# Changing an antibody against a DinB-like domain-containing protein

The target is a DinB-like domain-containing protein: MPDSHLNSYVRMKLAVTEETPAVKTYEESLWADLPEAKSGAIQMSLDLLDALHRRWMAFLRALPERDFNKAFMHPEWGRVPLDEAIGMYAWHCRHHAAHIENALAAARA

The starting antibody Fv has a heavy chain (HC) and a light chain (LC), each numbered sequentially: VH: EVKLVESGGGLVQPGGSLSLSCAASGFTFSDYRMTWVRQPPGKALEWLALIRKARAGSTTEYSASVKGRFTISRDNSQSILYLQMNALRAEDSATYYCTRDMKYPYFTDYWGQGTTLTVSS VL: DIQMTQSPASLSVSVGETVTITCRATKNVYSRVAWYQQKQGRSPQLLVYAASNLADGVPSRFSGSGSGTQFSLRINSLQSEDFGNYYCQHAFFDHYTFGGGTKLEIK

All structures and effects on binding described here are a prediction model's best guesses, and none has been measured.

## 1. HC Y106F

HC Tyr106 in CDR-H3 rests against target Glu84. Removing its hydroxyl is predicted to be helpful, and Y106F enters the parent sequence, the best design so far, on which the next variant is built. Phe106 keeps the Glu84 contact and also reaches target Met88, whose nonpolar side chain may prefer the less polar ring.

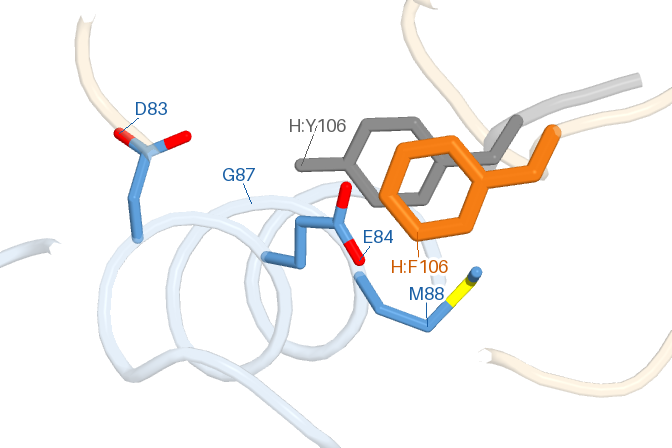
HC Y106F, with the old side chain in gray, the new one in orange, and target Asp83, Glu84, Gly87 and Met88 in blue. Dashes in these pictures mark polar contacts in a single prediction; the description keeps to bonds found in a majority of the models.

## 2. HC R55V

In CDR-H2, HC Arg55 forms salt bridges with target Glu65 and Asp83 and lies against Phe68. Valine here is predicted to be harmful, so the parent sequence keeps arginine. Val55 still touches Phe68 and Asp83, which suggests that the cost lies in the lost charge pairing.

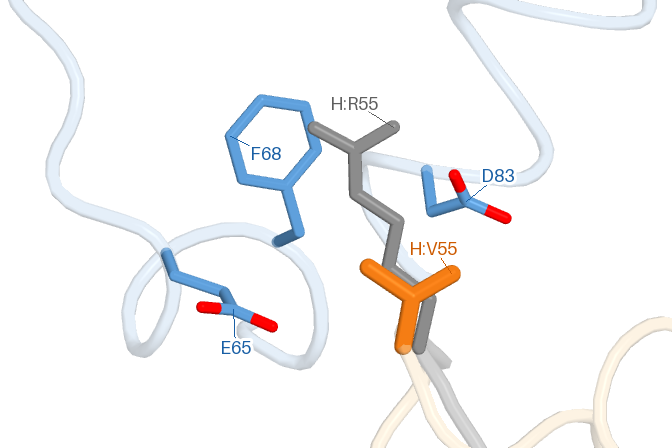
HC R55V beside target Glu65, Phe68 and Asp83.

## 3. HC R55E

This variant reverses the charge of HC Arg55, the partner of target Glu65 and Asp83. The change is predicted to be very harmful and is dropped. The model cannot place the antibody reliably, so there are no new contacts to read, but repulsion between glutamate and those acidic residues is a likely cause.

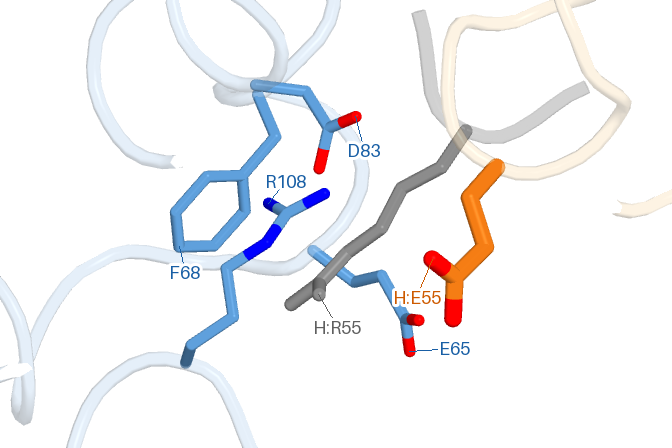
HC R55E with target Glu65, Phe68, Asp83 and Arg108.

## 4. HC Y104M

HC Tyr104 in CDR-H3 hydrogen-bonds to target Asp83 and lies across Glu84, Gly87, Met88 and Trp91. Methionine is predicted to be harmless but no better, and tyrosine stays. Met104 covers the same surface without the hydrogen bonds, and some contacts elsewhere also lapse. Filling this space seems to matter more than supplying a hydroxyl.

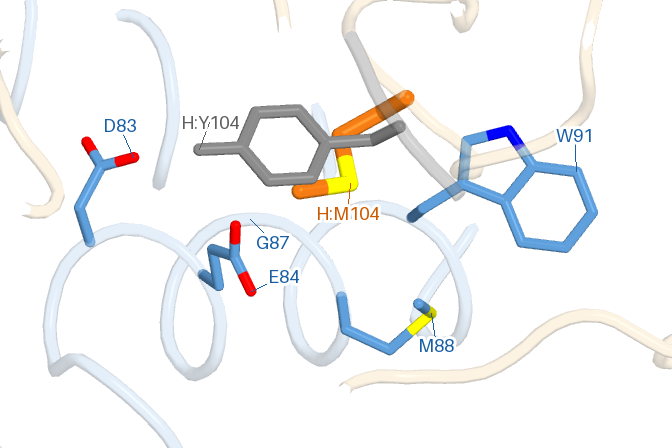
HC Y104M among target Asp83, Glu84, Gly87, Met88 and Trp91.

## 5. HC K103Y and LC D94T

HC Lys103 in CDR-H3 has no lasting contact with the target, while LC Asp94 in CDR-L3 touches target Gly78 and hydrogen-bonds to the Arg79 backbone. Together the changes are predicted to be helpful, and both join the parent sequence.

HC Tyr103 now meets target Gly87, and LC Thr94 bonds to the target Trp77 backbone while staying against Gly78. A closer fit may outweigh the salt bridges lost elsewhere, though this variant cannot divide the credit.

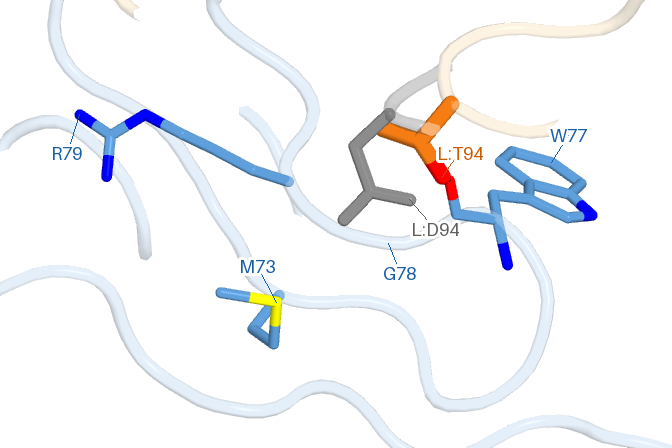
LC D94T near target Met73, Trp77, Gly78 and Arg79.

## 6. HC T59V and LC Y30W

HC Thr59 in CDR-H2 only grazes target Arg79, as LC Tyr30 in CDR-L1 does target Glu28. Changing both is predicted to be very harmful, and neither change is kept.

HC Val59 remains peripheral, while LC Trp30 settles against target Glu76 and Trp77. Target Met88 trades HC Tyr104 and LC Phe92 for HC Pro105 and Phe106. The interface shifts, but its contacts do not explain so large a setback.

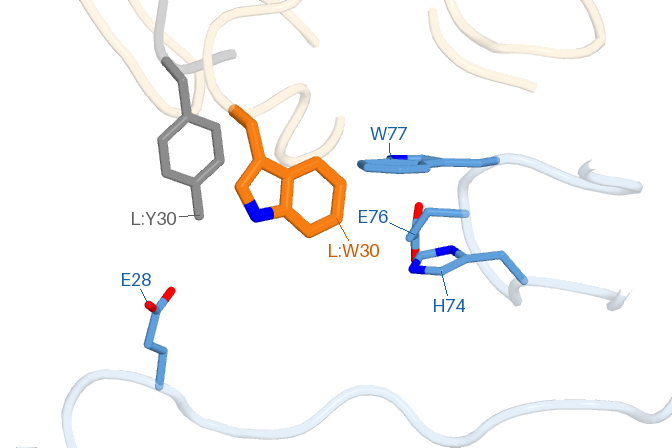
LC Y30W with target Glu28, His74, Glu76 and Trp77.

## 7. HC K53R and LC H95W

HC Lys53 in CDR-H2 forms a salt bridge with target Asp83. LC His95 in CDR-L3 touches target Trp77 and hydrogen-bonds to the Glu76 backbone. This pair of changes is predicted to be helpful and is carried forward.

HC Arg53 preserves the salt bridge, LC Trp95 makes no stable target contact, and HC Tyr103 gains a hydrogen bond to the target Gly87 backbone. Arginine may pair better with the carboxylate, or tryptophan may support the loops, but neither change is tested alone.

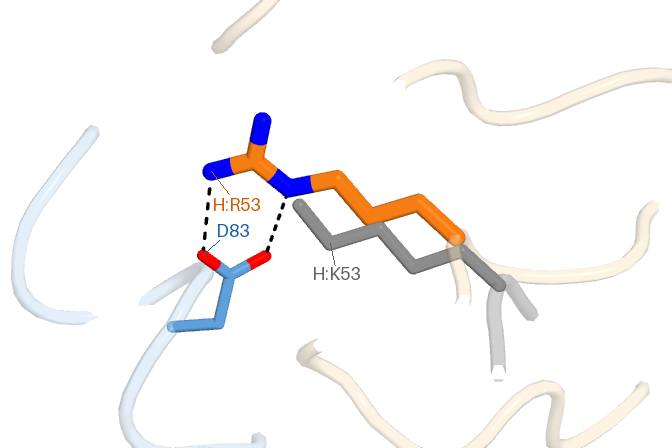
HC K53R beside target Asp83.

## 8. HC R52G and R55K

In CDR-H2, HC Arg52 forms a salt bridge with target Glu84, touches Pro81 and bonds to the Arg79 backbone. HC Arg55 now pairs with target Glu65, contacts Phe68, Asp83 and Arg108, and shares a backbone hydrogen bond with Asn69.

Replacing both is predicted to be very harmful, so the arginines remain. No dependable bound arrangement emerges. Glycine removes a well-connected side chain and may loosen the loop, although the lysine could also contribute.

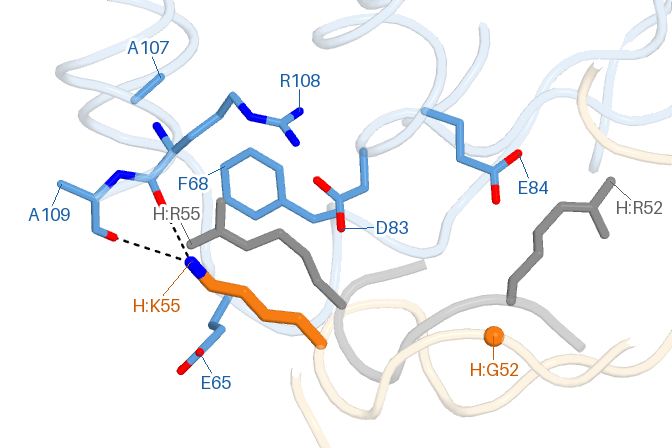
HC R52G and R55K with target residues including Glu65, Phe68, Asp83, Glu84 and Arg108.

## 9. HC A56S and LC T94D

HC Ala56 in CDR-H2 sits against target Pro81 and Asp83, while LC Thr94 bonds to the target Trp77 backbone and touches Gly78. The combination is predicted to be very harmful and is set aside.

HC Ser56 adds hydrogen bonds to target Asp83, and LC Asp94 bonds to the backbone of target Arg79 instead of Trp77. New hydrogen bonds may not repay the cost of stripping water from polar groups.

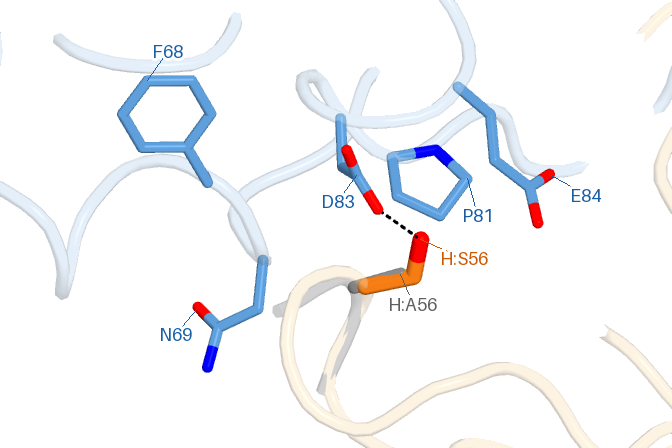
HC A56S among target Phe68, Asn69, Pro81, Asp83 and Glu84.

## 10. HC F106K and LC F93V

HC Phe106 touches target Glu84, and LC Phe93 in CDR-L3 spans target Trp77, Val80, Glu84 and Met88. Exchanging both rings is predicted to be very harmful, leaving the parent sequence as it is.

HC Lys106 touches Glu84 without forming a salt bridge, LC Val93 reaches only Val80 and Met88, and HC Tyr103 loses its hold on the target. Reduced aromatic coverage is a plausible cause, with each change's share unknown.

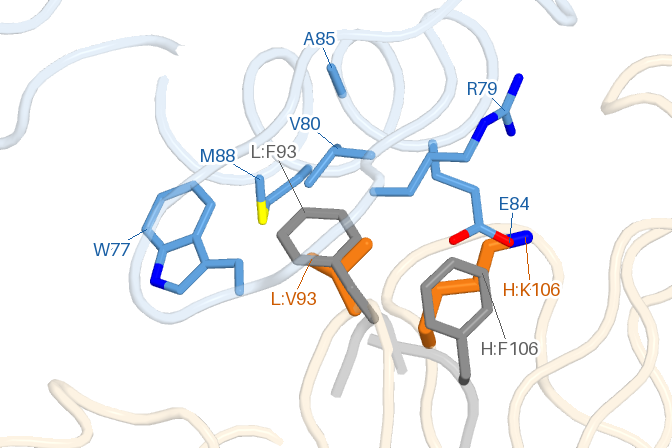
LC F93V and HC F106K with target Trp77, Arg79, Val80, Glu84, Ala85 and Met88.

## 11. HC G57S and LC A50V

HC Gly57 in CDR-H2 brushes target Asn69, and LC Ala50 in CDR-L2 has no consistent target partner. Enlarging both is predicted to be harmful, and the variant is dropped.

HC Ser57 hydrogen-bonds to Asn69, and LC Val50 just reaches target Trp91. Despite other gains, HC Arg55 loses its backbone bond to Asn69 and LC Thr94 leaves target Gly78, so the added bulk may displace better interactions.

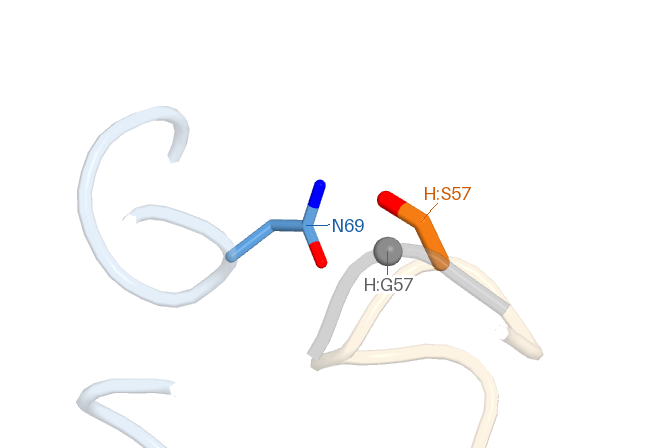
HC G57S beside target Asn69.

## 12. LC T94D

LC Thr94, which bonds to the target Trp77 backbone and touches Gly78, returns to aspartate on its own. The reversal is predicted to be harmful, so threonine stays.

Asp94 only skims those residues, suggesting that a neutral hydroxyl suits this loop better than a carboxylate. This supports a role for D94T in variant 5, and hints that HC A56S adds to the larger loss in variant 9.

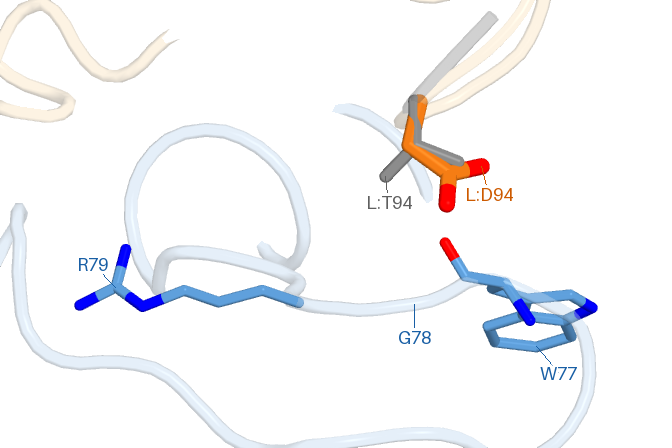
LC T94D near target Trp77, Gly78 and Arg79.

## 13. HC R33K and Y103R

HC Arg33 in CDR-H1 forms a salt bridge with target Glu84. HC Tyr103 rests on target Gly87 and bonds to the backbones of Asp83 and Gly87. These changes are predicted to be harmful and are not retained. Lys33 keeps the salt bridge while Arg103 finds no regular partner, making the missing tyrosine the likelier, though unproven, cause.

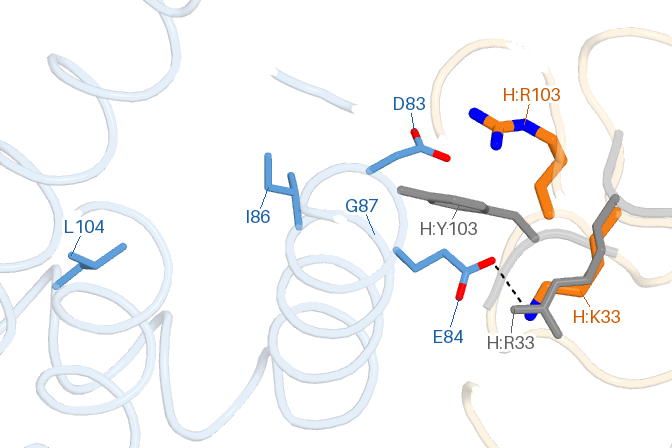
HC Y103R and R33K with target Asp83, Glu84, Ile86, Gly87 and Leu104.

## 14. HC R55K and Y103D

This variant alters HC Arg55, paired with target Glu65, and HC Tyr103, bonded to the target backbone at Asp83 and Gly87. It is predicted to be harmful, and the parent sequence stands. Lys55 touches target Phe68 and Asp83 but misses Glu65 despite its positive charge, while Asp103 disengages. Either loss could account for the result.

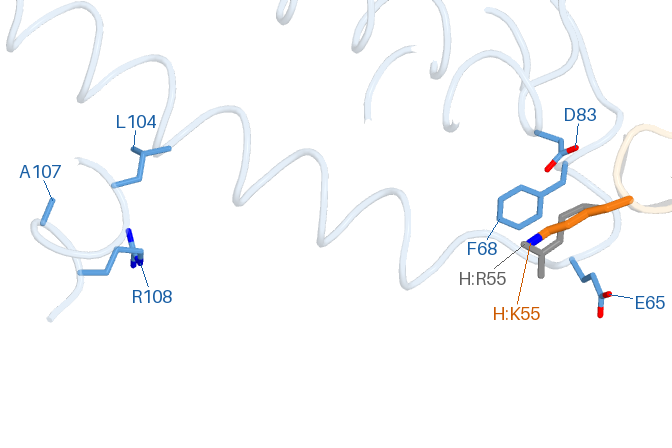
HC R55K with target Glu65, Phe68, Asp83, Leu104, Ala107 and Arg108.

## 15. HC A56P

Proline replaces HC Ala56, which lies against target Pro81 and Asp83. The change is predicted to be harmful, and alanine is kept.

Pro56 holds the same contacts. Although other interactions appear, HC Arg55 and Tyr103 lose their hydrogen bonds to the target backbone. Proline's constrained geometry may alter how the antibody sits.

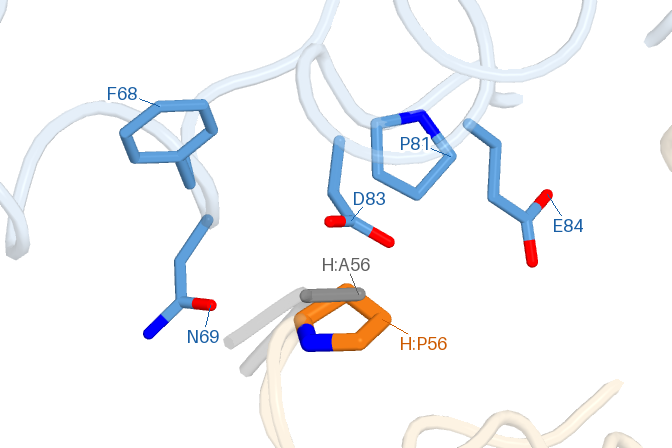
HC A56P among target Phe68, Asn69, Pro81, Asp83 and Glu84.

## The final design and what the target favors

The best design overall is variant 7: VH: EVKLVESGGGLVQPGGSLSLSCAASGFTFSDYRMTWVRQPPGKALEWLALIRRARAGSTTEYSASVKGRFTISRDNSQSILYLQMNALRAEDSATYYCTRDMYYPFFTDYWGQGTTLTVSS VL: DIQMTQSPASLSVSVGETVTITCRATKNVYSRVAWYQQKQGRSPQLLVYAASNLADGVPSRFSGSGSGTQFSLRINSLQSEDFGNYYCQHAFFTWYTFGGGTKLEIK

It carries HC K53R, K103Y and Y106F with LC D94T and H95W. Together these are predicted to be very helpful relative to the start, and the interface is modelled with confidence.

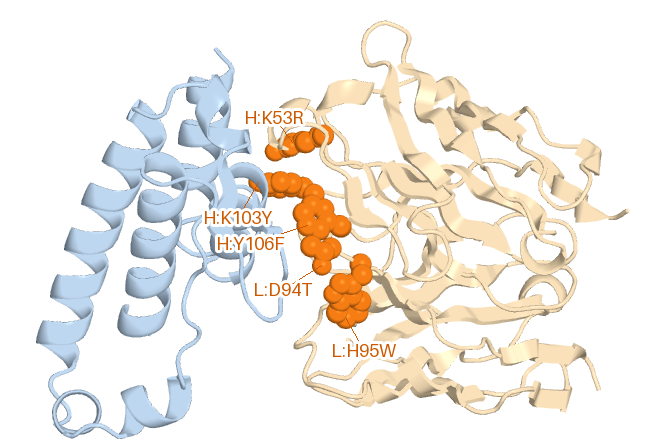
The final complex, with the target in pale blue, the antibody in pale orange and the side chains that differ from the start as orange spheres.

The predictions favor positive charge facing the target's acidic helical residues: HC Arg33 and Arg52 at Glu84, HC Arg53 at Asp83, and HC Arg55 at Glu65. The evidence is clearest for Arg55, where both valine and glutamate fare worse as single changes.

They also favor large aromatic or nonpolar side chains over target Trp77, Val80 and the helix from Glu84 to Trp91. LC Phe92 and Phe93 and HC Tyr103, Tyr104 and Phe106 supply these, with methionine tolerated at HC 104. Beside the target loop at Trp77 and Gly78, LC 94 does better with threonine.

The predictions argue against acidic residues at HC 55 and LC 94 and against proline at HC 56. Less certainly, because the changes come in pairs, they favor leaving HC Ala56 and Gly57 small and avoiding the loss of HC Arg52 or the rings at HC 103, HC 106 and LC 93.